# Designing a nanobody against the BRA-3-like lectin of Diadema antillarum

Target, lectin BRA-3-like (possibly a single domain of it): MSTTTWYEAFDFCDTLPPVQIGLEYRYPSLLVFESFVEFDFFVNEIASNNSSPSDSYWLNCNDLAVEGEWICLVDREGNTTQFRNWRTGEPNNWHNGVDGQDCGRSWYETFEYDDLFCDNNGKVKPACHVRVSP

Starting nanobody, numbered sequentially rather than by an antibody scheme: EVQLVESGGGQVETGGSLRLSCQASGSLSSFIFMAWFRQRPGKEREFVATIKMGNGATTYGSSVKGRFTISRDNAKSTVYLQMNSLKPEDTAVYYCYAFKYGGKSWGQGTQVTVSS

All structures here were computed, and the effect of each replacement was inferred from those predictions rather than measured.

## Tyr101 to Phe

Replacing the binder's Tyr101 with Phe was predicted to impair binding severely. In the parent, this CDR3 tyrosine hydrogen-bonded to the target's Asn62 and packed against its Ala65, Ile71 and Leu73. The variant could not be placed reliably on the target. One possibility is that so bulky a ring suited this spot only while a hydroxyl anchored it.

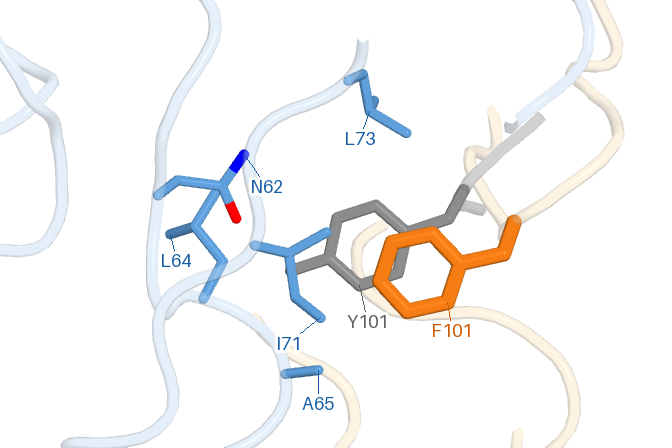
The binder's Tyr101 to Phe, with the old side chain in gray, the new one in orange, and target residues Asn62, Leu64, Ala65, Ile71 and Leu73 in blue. These views use one predicted model apiece and draw its polar contacts as dashes; the text counts only contacts that most of the models share.

## Ala57 to Lys and Tyr101 to Glu

Together, Ala57 to Lys and Tyr101 to Glu were predicted to destabilize the complex, and no dependable pose emerged. Ala57, in CDR2, had rested against the target's Asp99, a plausible partner for lysine. Glutamate, however, would bring a charge to the nonpolar patch that Tyr101 had covered. That mismatch may have mattered, but neither replacement was tested alone.

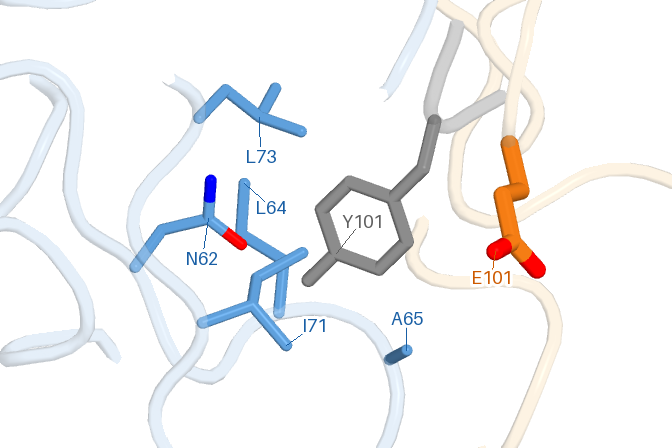
Tyr101 to Glu, with target residues Asn62, Leu64, Ala65, Ile71 and Leu73.

## Phe99 to Met

Met in place of the binder's Phe99 was predicted to impair binding greatly. This CDR3 ring had packed on Phe10, in a helix of the target, whereas the variant's position was uncertain. Methionine is hydrophobic but flexible, and it probably could not reproduce the broad contact between aromatic rings.

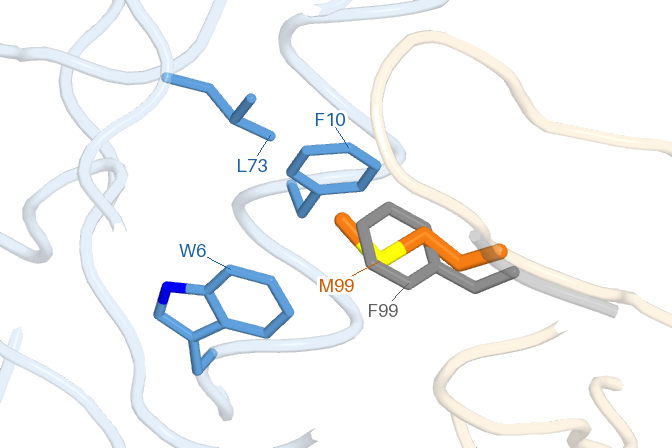
Phe99 to Met, with target residues Trp6, Phe10 and Leu73.

## Ile32 to Phe

A large destabilization of the complex was predicted for Ile32 to Phe. In CDR1, the isoleucine had lain against the target's Leu64 and Ala65, and without it no trustworthy arrangement was found. Both side chains are nonpolar, so the difficulty presumably lay in shape.

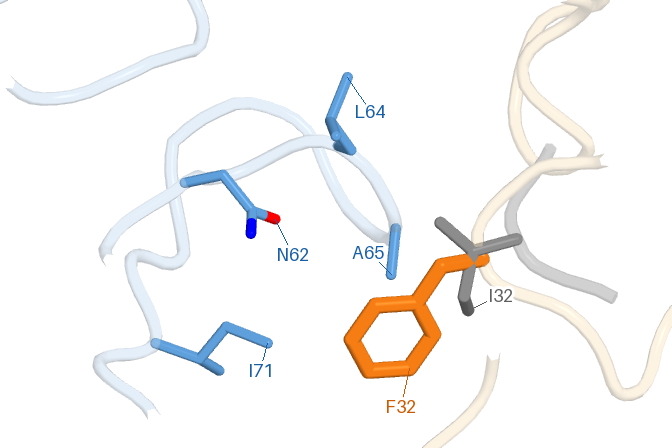
Ile32 to Phe, with target residues Asn62, Leu64, Ala65 and Ile71.

## Tyr101 to Leu

Changing Tyr101 to Leu was predicted to improve binding. Leucine kept the packing on the target's Ile71, while giving up the hydrogen bond to Asn62 and the contacts with Ala65 and Leu73. Meanwhile, the binder's Phe99 gained a contact with that same Leu73.

The hydrogen bond was therefore dispensable, and its loss alone could not explain the phenylalanine result. A smaller aliphatic side chain may have let CDR3 settle more comfortably against the nonpolar patch. This variant became the parent.

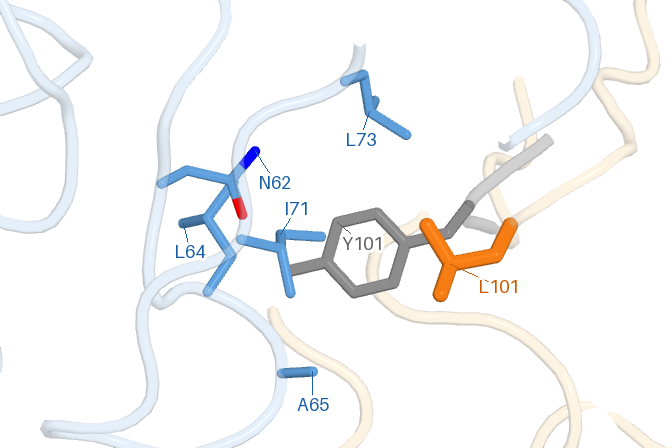
Tyr101 to Leu, with target residues Asn62, Leu64, Ala65, Ile71 and Leu73.

## Gly102 to Thr

Gly102 to Thr was predicted to impair binding. The glycine, in CDR3, had only grazed the target's Glu77 and Gly78. Threonine made no consistent contact, and the binder's Phe99 lost its packing on the target's Leu73. Branching close to the backbone may have shifted the loop.

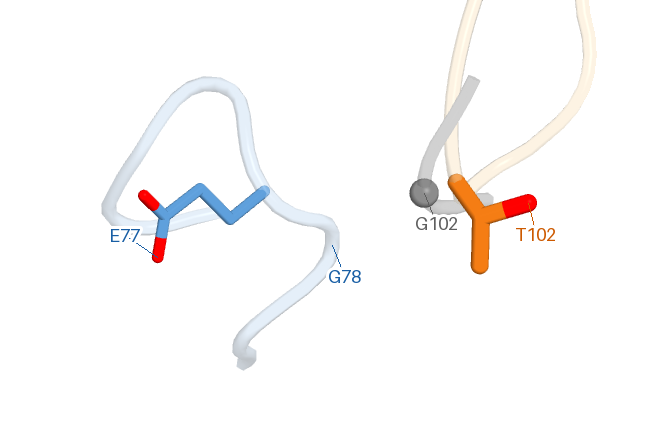
Gly102 to Thr, with target residues Glu77 and Gly78.

## Phe99 to Leu

With Leu replacing Phe99, the complex was predicted to be strongly destabilized. The parent's ring had touched both Phe10 and Leu73 of the target, while the variant had no well-defined pose. As with methionine, hydrophobicity alone seemed insufficient to replace a flat ring.

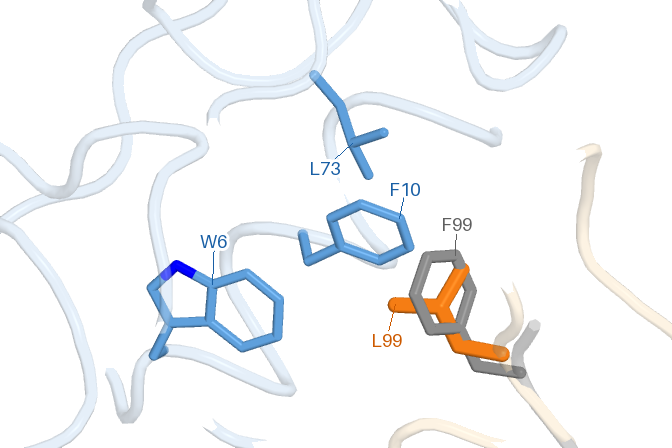
Phe99 to Leu, with target residues Trp6, Phe10 and Leu73.

## Gly102 to Tyr

Tyr at the binder's Gly102 was predicted to impair binding sharply. The glancing approach to the target's Glu77 and Gly78 gave way to an uncertain placement of the whole nanobody. A rigid ring may have been hard to accommodate in this loop, though the contacts did not establish a cause.

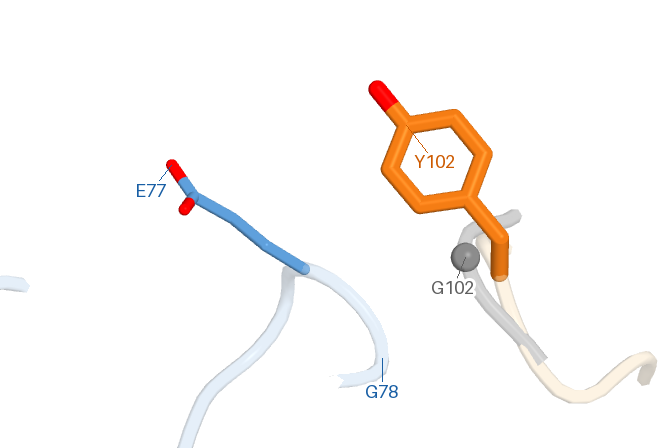
Gly102 to Tyr, with target residues Glu77 and Gly78.

## Phe99 to Lys

Replacing Phe99 with Lys was predicted to destabilize the complex greatly, leaving no reliable model of the interface. The replacement removed the ring that had packed on the target's Phe10 and Leu73. It also introduced a charge that would probably be costly to bury between those nonpolar residues.

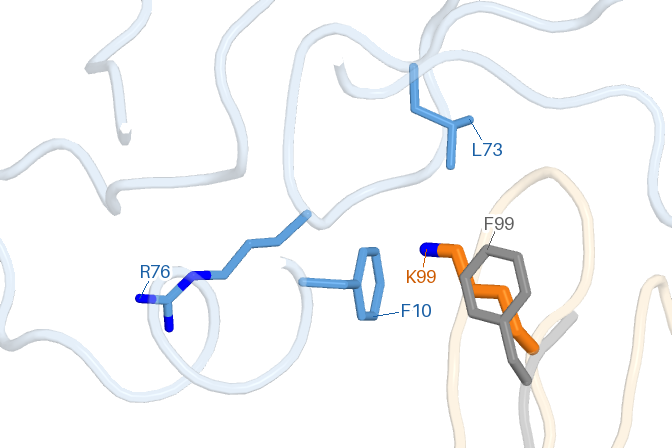
Phe99 to Lys, with target residues Phe10, Leu73 and Arg76.

## Phe99 to Tyr

Phe99 to Tyr was predicted to leave binding essentially unchanged. Tyrosine still packed on the target's Phe10, although it lost the contact with Leu73. Set beside methionine, leucine and lysine, this suggested that an aromatic ring against Phe10 was the important feature. The hydroxyl offered no evident advantage, and the parent kept Phe99.

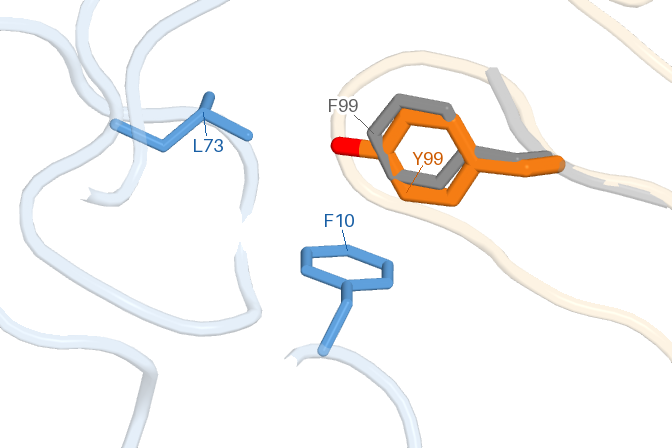
Phe99 to Tyr, with target residues Phe10 and Leu73.

## Thr50 to Arg and Phe99 to Tyr

Combining Thr50 to Arg with Phe99 to Tyr was predicted to impair binding severely, and the variant could not be positioned with confidence. In the parent, Thr50 of CDR2 had packed against the target's Tyr7 and hydrogen-bonded to it. Since Tyr99 alone had been tolerated, the arginine was the likely cause, at least in this combination. Its long, charged side chain may not have fitted where a small threonine met the ring.

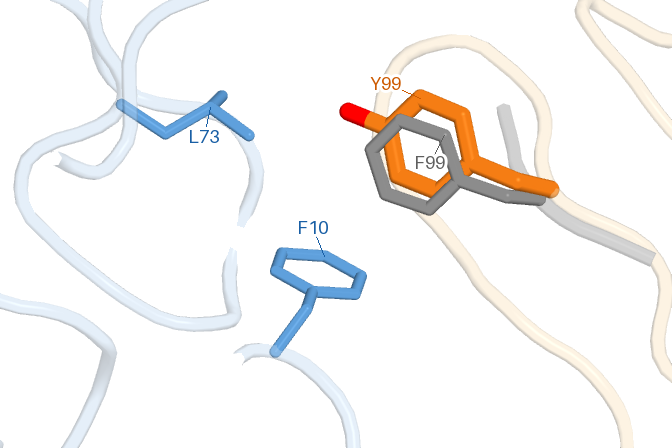
Phe99 to Tyr, with the variant laid onto the parent's pose, beside target residues Phe10 and Leu73.

## Leu101 to Val

Shortening Leu101 to Val was predicted to destabilize the complex. Leucine had packed on the target's Ile71, whereas valine lay against Gly78 instead. Valine was probably too short to reach the nonpolar partner. Among the side chains tried here, leucine seemed to offer enough reach without the bulk of a ring.

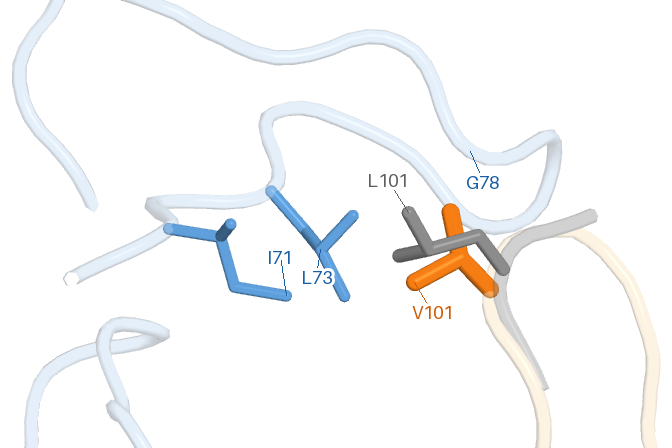
Leu101 to Val, with target residues Ile71, Leu73 and Gly78.

## Thr59 to Arg

Thr59 to Arg was predicted to stabilize the complex. The CDR2 threonine had simply rested against the target's Asp119. Arginine kept that contact, formed a salt bridge with the same aspartate and also packed on Phe117. Its positive tip and long stem appeared well matched to a surface with an acid beside an aromatic ring. The new parent carried both Leu101 and Arg59.

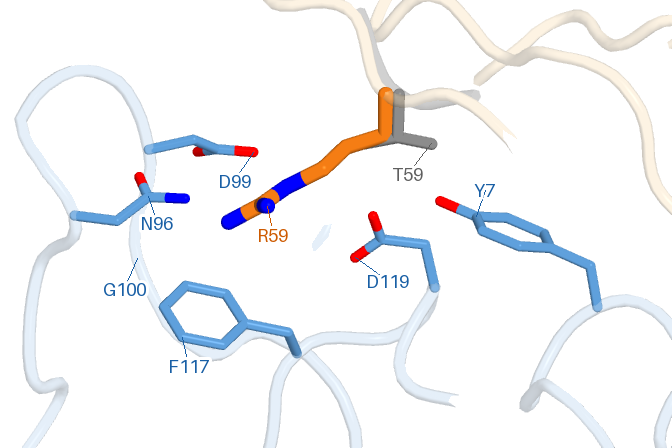
Thr59 to Arg, with target residues Tyr7, Asn96, Asp99, Gly100, Phe117 and Asp119.

## Ile32 to Leu

Exchanging Ile32 for Leu was predicted to impair binding greatly. No dependable pose replaced the one in which isoleucine had packed on the target's Leu64 and Ala65. Leucine has the same volume but branches farther from the backbone. Together with the phenylalanine result, this suggested a need for isoleucine's particular shape, either for packing or for holding CDR1 in place.

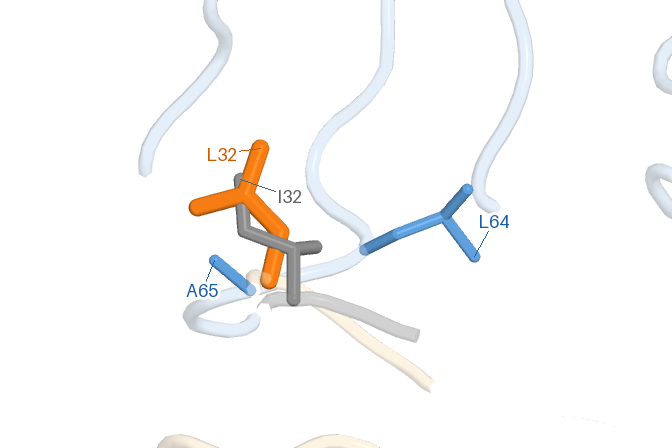
Ile32 to Leu, with target residues Leu64 and Ala65.

## Gly102 to Ser and Lys104 to Arg

The pair Gly102 to Ser and Lys104 to Arg was predicted to improve binding. In CDR3, Lys104 had packed on the target's Phe10 and Asp14 and formed a salt bridge with the latter. Arginine kept the Phe10 contact and the salt bridge, and added a hydrogen bond to the backbone of the target's Arg76. Ser102 only brushed the target's loop from Arg76 to Gly78.

Elsewhere, the binder's Leu101 gained a backbone-to-backbone hydrogen bond with the target's Gly78, and its Arg59 reached the target's Asp99. The binder's Phe99 traded Leu73 for Trp6 as a partner. Arginine's branched tip can donate hydrogen bonds in several directions, which may have helped, but the credit could not be divided between the replacements. Both were carried into the parent.

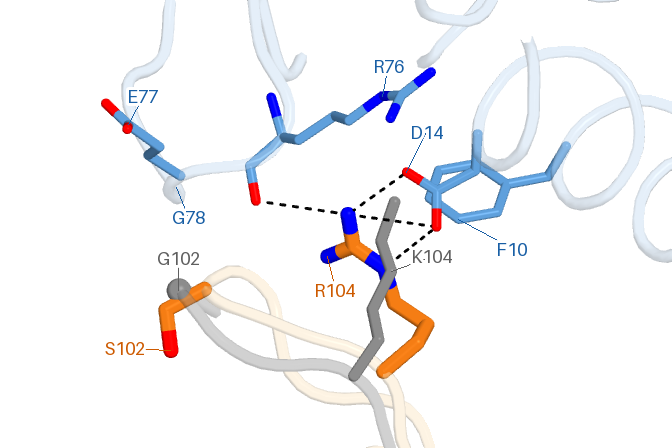
Lys104 to Arg and Gly102 to Ser, with target residues Phe10, Asp14, Arg76, Glu77 and Gly78.

## Ala57 to Arg

Little change in binding was predicted for Ala57 to Arg. In this parent, the alanine made only faint contact with the target's Val98. Arginine packed on Val98 and Asp99 and formed a salt bridge with that aspartate, but the binder's Arg59 lost its own contact with it. The new interaction may merely have displaced an existing one, and Ala57 was retained.

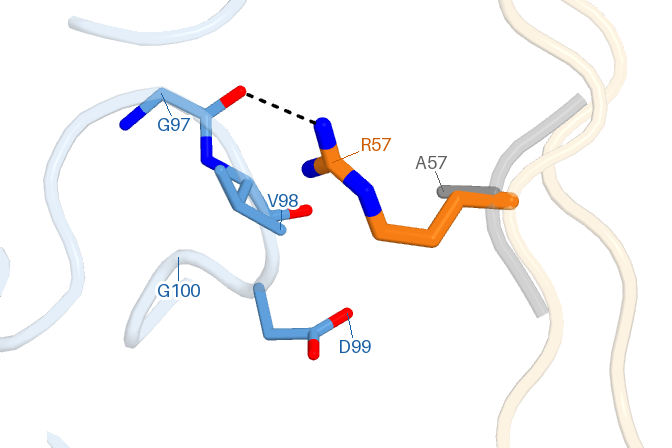
Ala57 to Arg, with target residues Gly97, Val98, Asp99 and Gly100.

## Ala57 to Asp and Tyr97 to Ser

Ala57 to Asp together with Tyr97 to Ser was predicted to destabilize the complex greatly. The binder's Ala57 had skimmed the target's Val98, and its Tyr97, in CDR3, had skimmed Phe10. Neither new residue held a lasting contact. The binder's Phe47, Arg59 and Phe99 also lost contact with the target's Asp119, Asp99 and Trp6, respectively, although Phe99 regained Leu73 and Arg104 packed on Asp14.

The added aspartate may have been repelled by the acidic target surface, or removing the tyrosine may have left CDR3 less well supported. This variant could not separate those explanations.

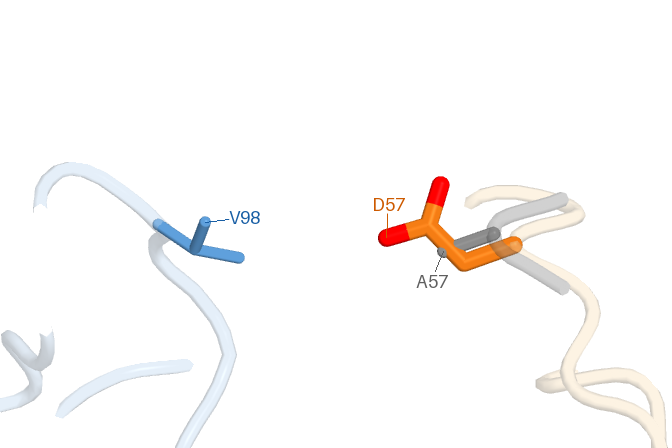
Ala57 to Asp, with target residue Val98.

## Ser102 to Arg

Ser102 to Arg was predicted to leave the stability of the complex about the same. Serine had lightly touched the target's Arg76, Glu77 and Gly78. Arginine packed on Glu77, formed a salt bridge with it and hydrogen-bonded to its backbone. However, the binder's Leu101 lost its backbone hydrogen bond to Gly78, and Arg59 lost contact with the target's Asp99, so gains and losses may have cancelled.

Because a long, flexible arginine was tolerated, size alone seemed unlikely to explain the threonine and tyrosine results, although those were obtained in an earlier parent. Ser102 was kept.

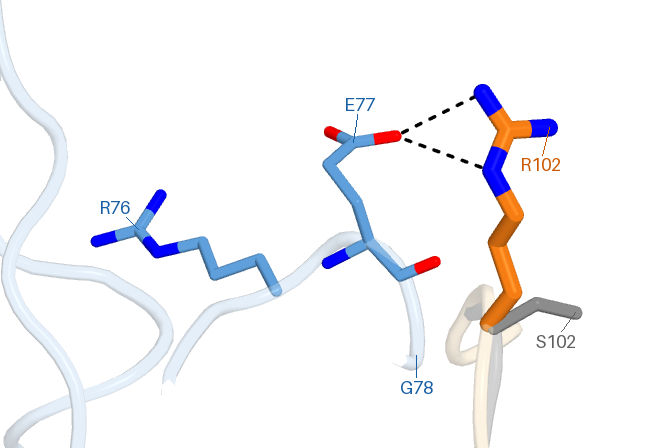
Ser102 to Arg, with target residues Arg76, Glu77 and Gly78.

## The final design

The best design overall carried Thr59 to Arg, Tyr101 to Leu, Gly102 to Ser and Lys104 to Arg. These replacements were predicted to improve binding greatly over the starting nanobody, and the interface was modelled with confidence.

Final nanobody: EVQLVESGGGQVETGGSLRLSCQASGSLSSFIFMAWFRQRPGKEREFVATIKMGNGATRYGSSVKGRFTISRDNAKSTVYLQMNSLKPEDTAVYYCYAFKLSGRSWGQGTQVTVSS

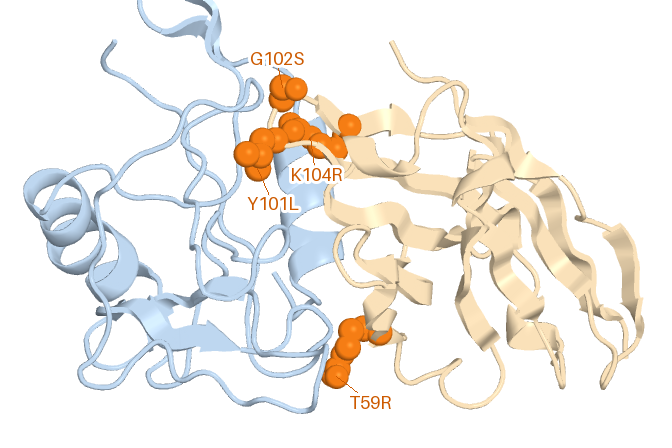
The whole final complex, with the target in pale blue, the binder in pale orange and the side chains that differ from the start as orange spheres.

## What this target wants from a binder

The predictions favored a closely fitted nonpolar center. The binder's position 99 needed an aromatic ring, Phe or Tyr, against the target's Phe10. Position 32 favored Ile against Leu64 and Ala65, and position 101 favored Leu against Ile71 and Leu73. The binder's Phe33, Phe37 and Phe47, which were never varied, joined its small Thr50 around the target's Tyr7.

Around that center, the predictions favored positive side chains facing the target's acids. In the final model, the binder's Arg59 paired with Asp99 and Asp119, and its Arg104, introduced together with Ser102, paired with Asp14. The unchanged Arg45 and Lys52 met the target's Asp11 and Asp102, respectively. Further arginines at binder positions 57 and 102 brought no net benefit, perhaps because their salt bridges came at the expense of other contacts.

The predictions argued against nonaromatic residues at binder position 99, Leu or Phe at 32, Phe or Val at 101, Thr or Tyr at 102, and probably Arg at 50. Acidic replacements at 57 and 101 were also suspect, though each was tested only in combination. Overall, the predictions favored preserving the shape of the nonpolar contacts and adding positive charge where it could reach an acid without displacing an existing partner.